The target is a YokU family protein from Bacillaceae.

Target sequence: MQCKWCNSVNAFDSLEPAYWELPDGTRAVEMKDVPSIKCPDCDMVYIEEDMIEKIETHLMLINTKNLGATFTFKEFMDQPTLLKKNYFALNENS

Starting nanobody, numbered sequentially like the target: QVQLQESGGGLVQAGGSLRLSCAASEHTLSIHRMGWFRQAPGKEREFVAAINWDDGSTYYADSVKGRFTISRDNAKRTQYLQMSSLKPEDTAVYYCAAAPEIGTKADRVYGEYWGQGTQVTVSS

The two are predicted to dock like this:
């Protein structure tokens, strides 16, 4: 696939570590096995924007207290979402 | 949080030149790569050029090779895009971008930082 940072056609899907600051600002965490793109020609590793949005949206919807300092993308995405049915009701009150 | 500030955009006639600059704010962030992207009206944002911060290796989109040159000044935390032989097709908002070193601590450790953009308009 095409690399975003050098236009090589040799970029490929990879599972890589990434670091996130939690939305409450209390700590940074290491997320393992994040779906990423790796380019062998320029050595860049990056996460596509739709995946970043997915991860950041999920961070806002889960209770992070049960996650340690290090966890996998799968463990992260498997967390139950909080107040999912009431999300739009909260927006109506603002 | 890293802030990126672009400058040097403007109006130029076809065949002309412009130099874009992008400075990164003072911060604890270790930058791995900086680059330029552009977005013309009604089009998706596309890659223009990038430079590795440690060794200075450069990468260019095919549409700009031989016309644009990216460079850096590590002491000033600034990258430059020298644009020559400009064409009307180069008209776009140009965005500065920076990617941190993987595993370094920053405000947003997972991704990239973007400037607000600077308009480049090339008249025929």
């Amino acid at each position: 696939m095409q690399c975003k940072w050098c236009n090589s056609v040799n970029a490929f899907d990879s599972l890589e570590p990434a670091y996130w600051e939690l939305p409450d600002g209390t700590r940074a965490v290491e997320m393992k096995d994040v779906p990423s793109i790796k380019c062998p020609d320029c050595d860049m590793v990056y996460i596509e924007e739709d995946m970043i949005e997915k991860i950041e949206t999920h961070l806002m919807l889960i209770n992070t207290k049960n996650l340690g300092a290090t966890f996998t993308f799968k463990e992260f995405m498997d967390q139950p979402t909080l107040l999912k049915k009431n999300y739009f009701a909260l927006n109506e009150n603002s | 949080q890293v802030q990126l500030q672009e400058s040097g955009g403007g109006l130029v006639q076809a065949g002309g030149s412009l130099r874009l600059s992008c400075a990164a704010s003072e911060h604890t962030l270790s930058i791995h790569r900086m680059g330029w992207f552009r977005q013309a009206p009604g089009k998706e944002r596309e890659f223009v050029a990038a430079i590795n911060w440690d060794d200075g290796s450069t990468y260019y989109a095919d549409s700009v090779k031989g016309r644009f040159t990216i460079s850096r000044d590590n002491a000033k935390r600034t990258q430059y895009l020298q644009m020559s032989s400009l064409k009307p097709e180069d008209t776009a908002v140009y965005y500065c971008a920076a990617a941190p070193e993987i595993g370094t601590k920053a405000d947003r450790v997972y991704g990239e930082y973007w400037g607000q953009g600077t308009q480049v308009t090339v008249s025929s």

All structures and binding outcomes here are computed, and none has been tested by experiment.

## Mutant 1: positions 33, 97 and 110

The binder receives R33->Q, A97->I and Y110->P. In CDR1, R33 lies against target W5, C42 and M44 and hydrogen-bonds to the C42 backbone. In CDR3, A97 grazes target W5, while Y110 contacts W20 and I52 and hydrogen-bonds to E56.

The model estimates that these mutations diminish binding, so the starting design remains the current lead. The mutant cannot be placed reliably, though proline necessarily gives up tyrosine's aromatic ring and hydroxyl.

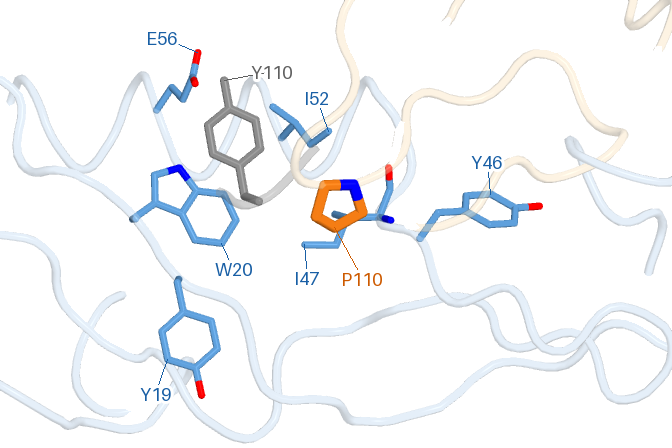
Y110->P overlaid on the earlier pose near target W20, I52 and E56, with the old side chain gray, the new one orange and target residues blue. These views use one predicted model apiece and draw its polar contacts as dashes; the description keeps to bonds found in a majority of the models.

## Mutant 2: position 59

Y59->M replaces a CDR2 ring resting on target C6 and C42. The predicted result is a decline in binding, with no dependable pose. These cysteines may suit a flat ring better than a flexible chain.

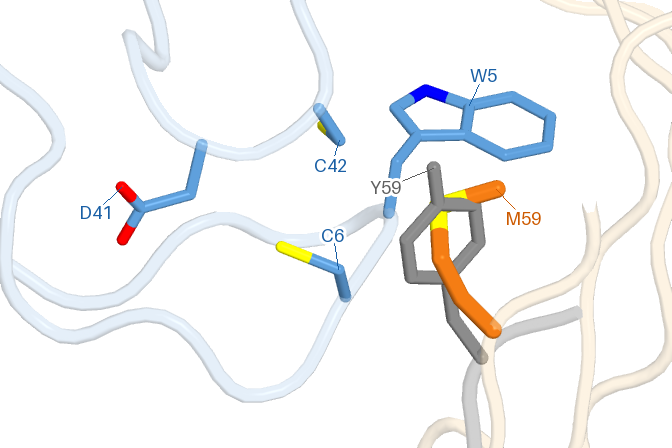
Y59->M beside target C6 and C42.

## Mutant 3: positions 35, 98, 102 and 109

This mutant combines G35->A, A98->V, I102->Y and V109->M. Binder G35 and A98 skim target W5, I102 meets V45, and V109 meets Y19 and W20.

The computed consequence for complex formation is a loss, and the pose becomes uncertain. Every replacement is larger, so crowding is plausible.

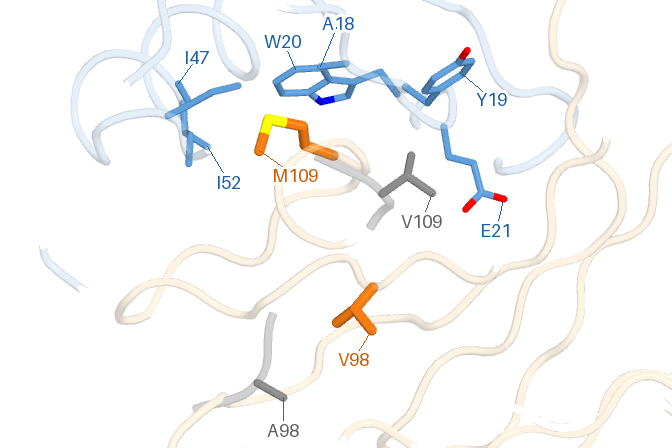
V109->M and A98->V with target Y19, W20 and I52.

## Mutant 4: positions 33, 34 and 59

R33->W, M34->F and Y59->I alter the binder's contacts with target W5, C42 and M44 (R33), W5 marginally (M34), and C6 and C42 (Y59).

They yield a binder predicted to grip less firmly than the current lead. No clear pose emerges, but hydrophobicity alone appears insufficient here.

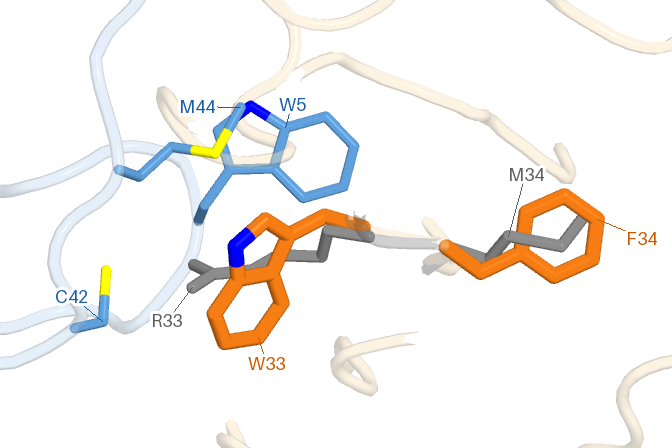
R33->W and M34->F overlaid on the earlier pose near target W5, C42 and M44.

## Mutant 5: positions 35, 103 and 110

G35->M and G103->Y add side chains where the binder brushes target W5 and Y19, respectively. Y110->V shortens the residue that reaches target W20, I52 and E56.

This mutant performs worse than the current lead in the model. Its placement is unresolved, and either added bulk or lost reach could be responsible.

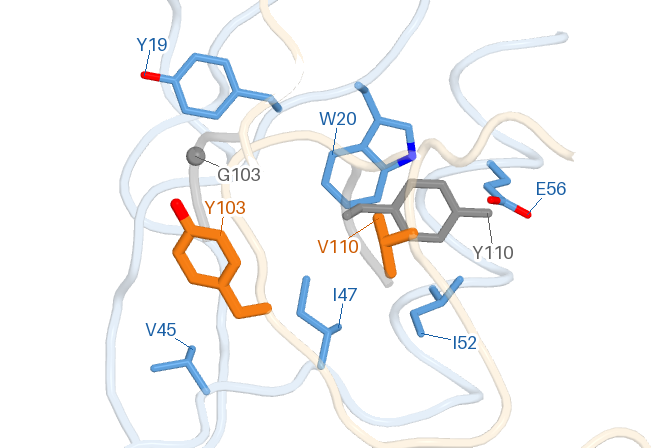
Y110->V and G103->Y near target Y19, W20 and E56.

## Mutant 6: positions 33, 52, 59 and 111

The mutations are R33->K, N52->R, Y59->F and G111->E. Binder R33 and Y59 flank target C42, N52 has no lasting contact, and G111 grazes target I52.

Predicted binding deteriorates, leaving no trustworthy pose. One possible cause is a new negative charge near the target's acidic helix, which carries E49, E53 and E56.

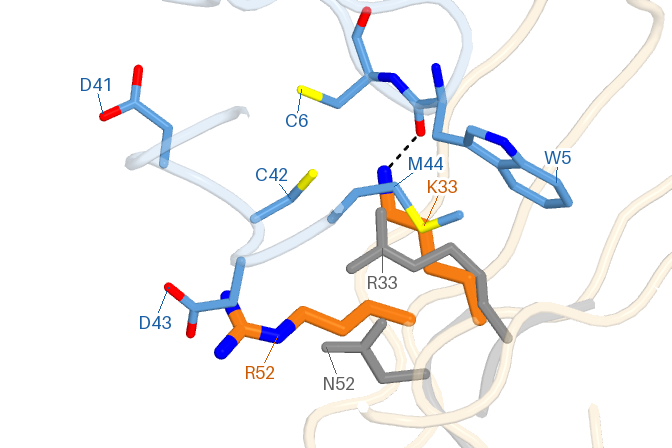
R33->K and N52->R near target D41, C42 and D43.

## Mutant 7: positions 59, 110 and 112

Y59->L and Y110->L remove the binder's rings from the target cysteines and W20, respectively. E112->F replaces a CDR3 glutamate that forms a salt bridge with target K4 and hydrogen-bonds to W5.

The model estimates weaker binding and settles on no pose. Phenylalanine cannot pair with lysine as glutamate does, although the lost tyrosines may matter too.

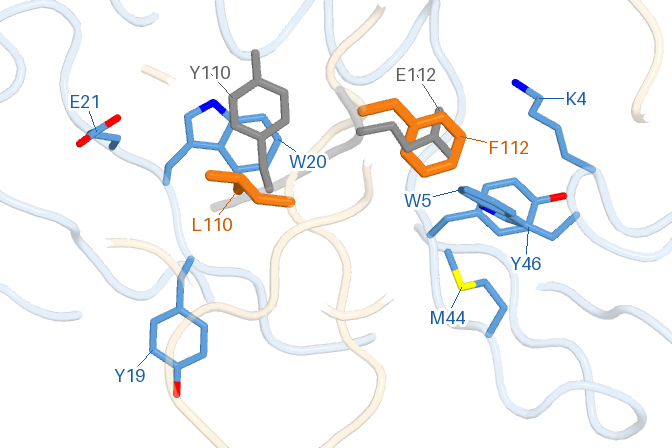
Y110->L and E112->F with target K4, W5 and W20.

## Mutant 8: positions 102, 107 and 111

I102->A, D107->S and G111->R all fall in CDR3. Binder I102 rests on target V45, while D107 and G111 only brush E21 and I52, respectively.

Together they bring a predicted improvement, and this mutant becomes the current lead. Binder R111 forms a salt bridge with target E56, Y110 gains contact with I47, S107 grazes Y19, and A102 has no steady partner. A more positive loop probably suits this acidic surface, though no mutation is tested alone.

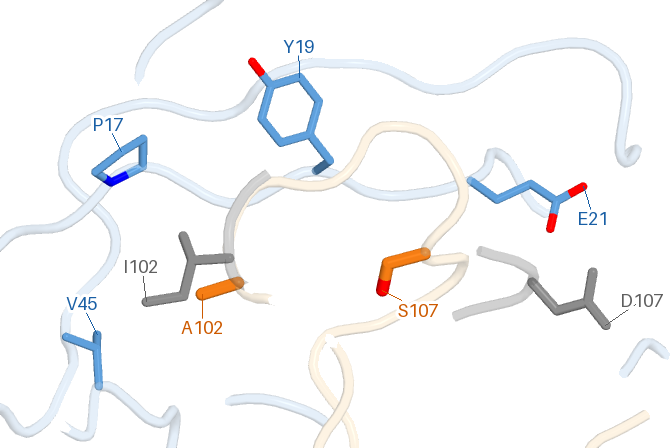
I102->A and D107->S near target Y19, E21 and V45.

## Mutant 9: positions 33 and 111

R33->L changes the binder residue against target W5, C42 and M44, and R111->K changes the partner of target E56.

The computed effect is a loss of binding, with an uncertain pose. Lysine retains the charge, so arginine's reach, or the fit at position 33, may also count.

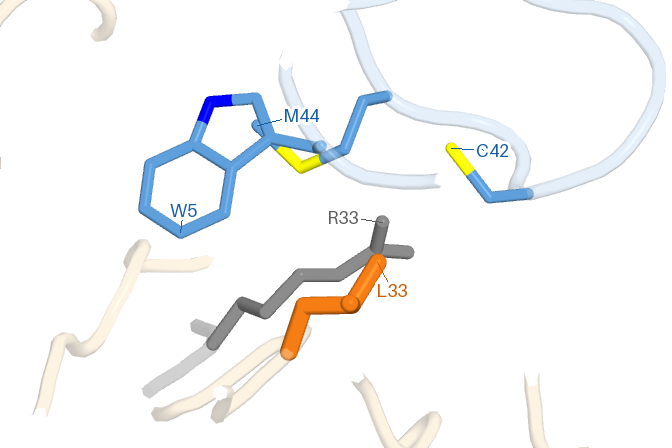
R33->L beside target W5, C42 and M44.

## Mutant 10: position 59

Y59->M is now made in the current lead, where the tyrosine still covers target C6 and C42. The resulting binder is predicted to grip far less firmly and again lacks a reliable pose. The revised CDR3 apparently cannot compensate for losing this tyrosine.

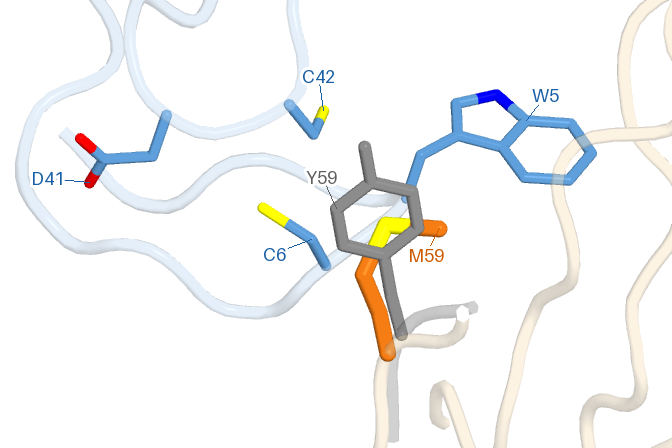
Y59->M near target C6, D41 and C42.

## Mutant 11: positions 103, 107, 109 and 111

CDR3 receives G103->Q, S107->N, V109->I and R111->Y. Binder G103 has no steady contact, S107 and V109 skim target Y19, and R111 pairs with E56.

In the model, this mutant performs worse than the current lead and sits differently. Binder I109 and Y111 form backbone hydrogen bonds with target E21 and Y19, respectively, and both lean on E21, to which Y111 also hydrogen-bonds. Q103 grazes target E56, and N107 grazes L22 and P23. These contacts seemingly fail to repay the lost salt bridge.

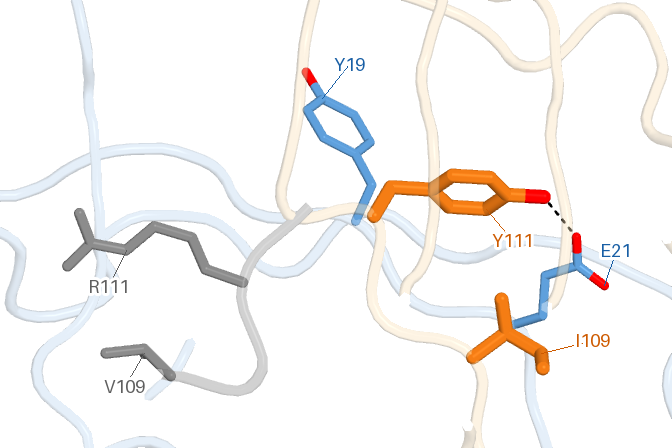
V109->I and R111->Y near target Y19 and E21, with the old binder overlaid on the new pose.

## Mutant 12: positions 57 and 108

S57->R changes a CDR2 residue without a steady partner. R108->P changes a CDR3 residue whose backbone hydrogen-bonds to that of target E21.

Predicted binding improves, and both mutations are carried forward. Binder R57 still has no stable contact, and P108 only brushes target Y19, W20, E21 and A28. The contacts do not explain the gain, though proline may stiffen the loop.

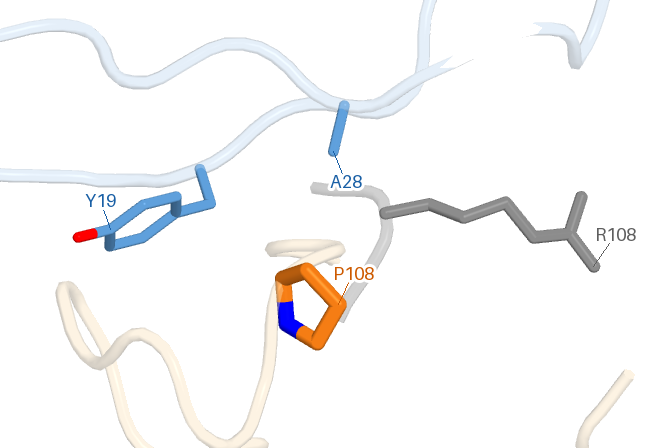
R108->P near target Y19 and A28, with the old binder overlaid on the new pose.

## Mutant 13: position 33

R33->W alone replaces the arginine that contacts target W5, C42 and M44. The model estimates that it diminishes binding.

Binder W33 keeps contact with target W5 and M44 and hydrogen-bonds to the W5 backbone, while Y59 gains a hydrogen bond to the D41 backbone. However, position 33 loses target C42, and R111 loses its salt bridge to E56. The rigid indole may shift the binder enough to disturb distant contacts.

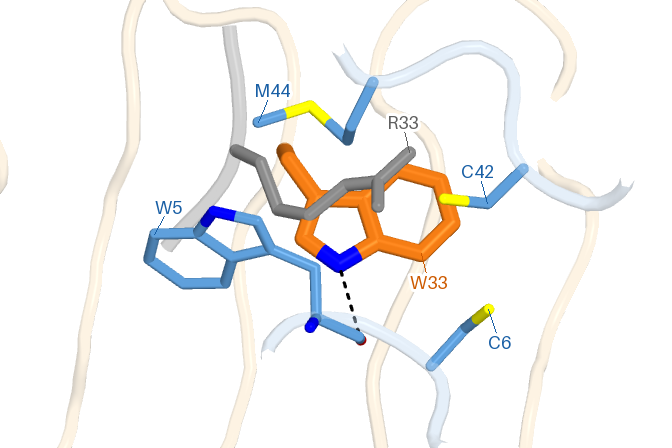
R33->W among target W5, C42 and M44.

## Mutant 14: positions 57, 110 and 111

This mutant carries R57->Q, Y110->K and R111->M. Binder R57 has no steady partner, and R111 pairs with target E56. Y110 now lies against target Y46 and I47 and hydrogen-bonds to the Y19 and I47 backbones.

What follows is a predicted decline. Binder Q57 and K110 find no lasting contact, and M111 merely grazes target V45. CDR3 probably suffers from losing both anchors together.

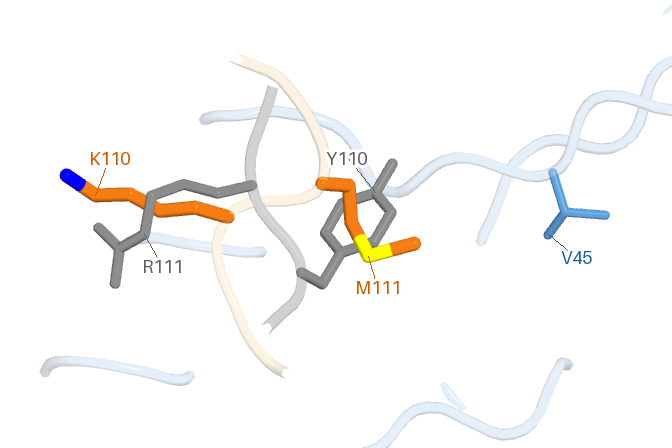
Y110->K and R111->M near target V45, with the old binder overlaid on the new pose.

## Mutant 15: position 110

Y110->R alone replaces the tyrosine that engages target Y19, Y46 and I47. The computed consequence is a gain, making this the current lead.

Binder R110 forms a salt bridge with target E21, and G103 gains a backbone hydrogen bond with Y19. Binder A97 now rests on target W5, and R33 hydrogen-bonds to that residue's backbone. Charge pairing likely helps. Lysine found no such partner in mutant 14, but that mutant also lacked R111.

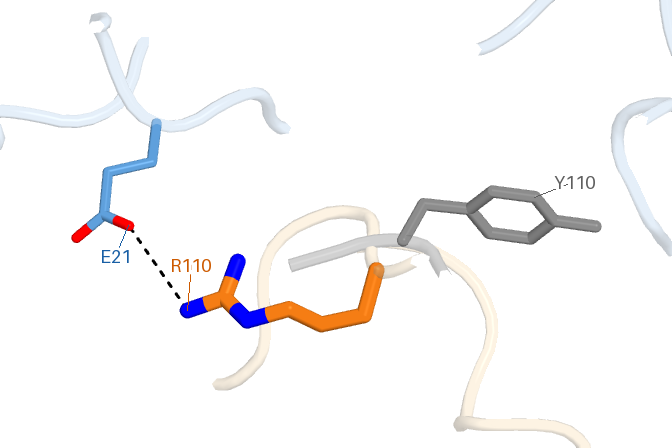
Y110->R beside target E21, with the old binder overlaid on the new pose.

## Mutant 16: positions 35, 98, 99 and 111

G35->P, A98->L and A99->I enlarge small binder residues that graze or, for A99, rest on target W5. R111->N replaces an arginine now lying along target E49 and E53, with salt bridges to E49 and E56.

The binder is predicted to grip far less firmly, in a different pose. Binder I99 meets target W5 and M44, P35 skims W5, and L98 loses contact. N111 leaves the helix for target W5. Both crowding and lost charge pairing are plausible causes.

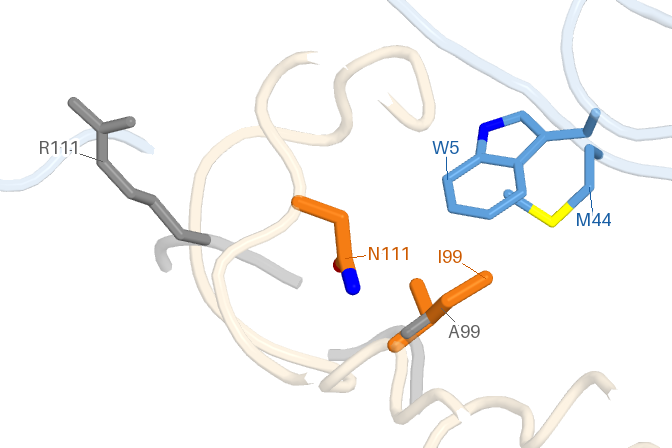
R111->N and A99->I near target W5 and M44, with the old binder overlaid on the new pose.

## Mutant 17: position 111

R111->T alone changes the binder residue that engages target E49, E53 and E56. This mutant performs far worse than the current lead in the model.

Binder T111 has no steady contact. Although R110 gains target I47, G103 and V109 lose their backbone hydrogen bonds with Y19, and P108 leaves E21. The long, charged arginine appears to hold the whole loop in place.

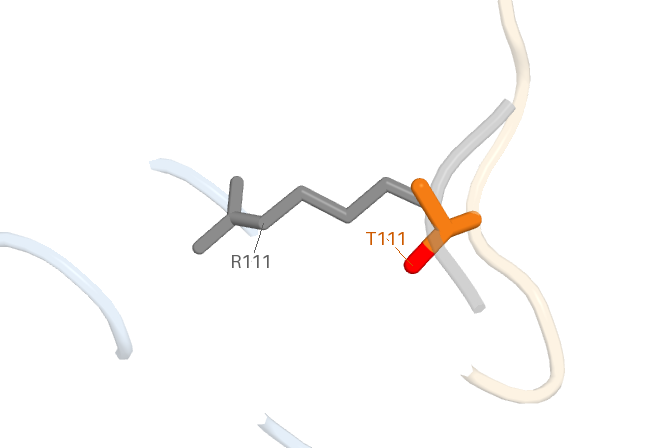
R111->T, with the old binder overlaid on the new pose and no target residue close enough to draw.

## Mutant 18: positions 32, 33, 104 and 106

The mutations are H32->A, R33->M, T104->S and A106->S. Binder H32 rests on target M44, while R33 contacts W5, C42 and M44 and hydrogen-bonds to the W5 and C42 backbones. T104 grazes target Y19, and A106 has no steady partner.

Predicted binding improves, and all four are kept. Binder A32 and M33 preserve the nonpolar contacts, and the serines leave their positions' contacts unchanged. Position 33 loses its hydrogen bonds, F37 loses target K4, and E112 loses its hydrogen bond to W5. Slender, flexible methionine may suit this sulfur-rich patch, but its contribution is not isolated.

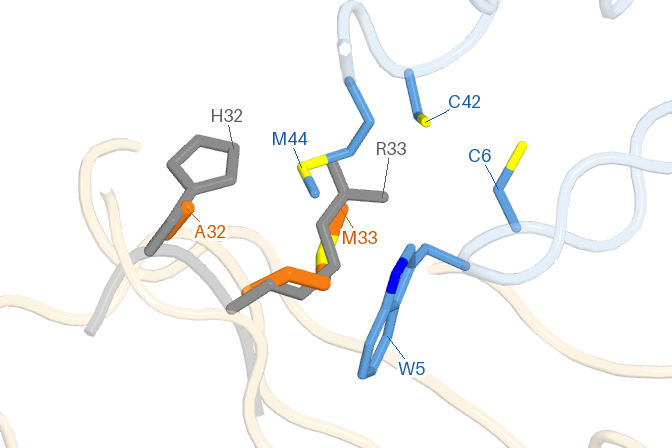
R33->M and H32->A beside target W5, C42 and M44.

## What the target asks of a binder

Mutant 18 is the best design overall, with a confidently modelled interface and far better predicted binding than the start.

Final sequence: QVQLQESGGGLVQAGGSLRLSCAASEHTLSIAMMGWFRQAPGKEREFVAAINWDDGRTYYADSVKGRFTISRDNAKRTQYLQMSSLKPEDTAVYYCAAAPEAGSKSSPVRREYWGQGTQVTVSS

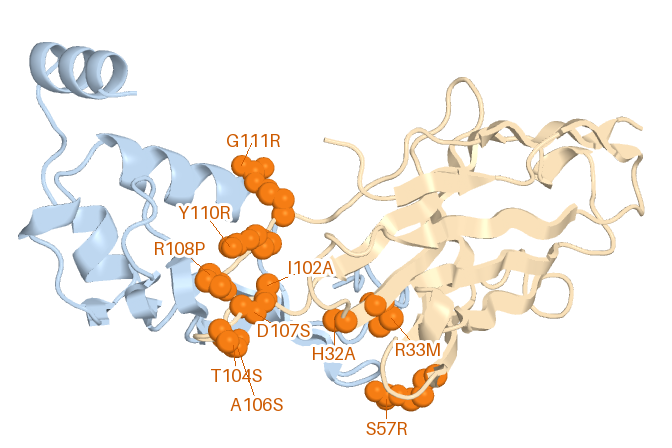
The final complex, with the target pale blue, the binder pale orange and side chains that differ from the start as orange spheres.

The predictions favor positive charge facing the target's acidic residues. Binder R111 pairs with target E49 and E56, and R110 with E21, both supported by single mutations. R57 also reaches target D43 in the final model, while E112 supplies the opposite charge for K4. Between these anchors, binder G103 and V109 hydrogen-bond to the target's Y19 backbone, and P108 and V109 cover W20.

Around target W5, C6, C42 and M44, the predictions favor a close nonpolar fit. The binder provides tyrosine at 59, framework phenylalanines at 37 and 47, alanines at 32, 97 and 99, and a long, flexible methionine or arginine at 33.

The clearest things to avoid are methionine at 59, tryptophan at 33 and a short, neutral residue at 111. Enlarging the small residues around target W5 also looks unfavorable, although that evidence comes only from combined mutations.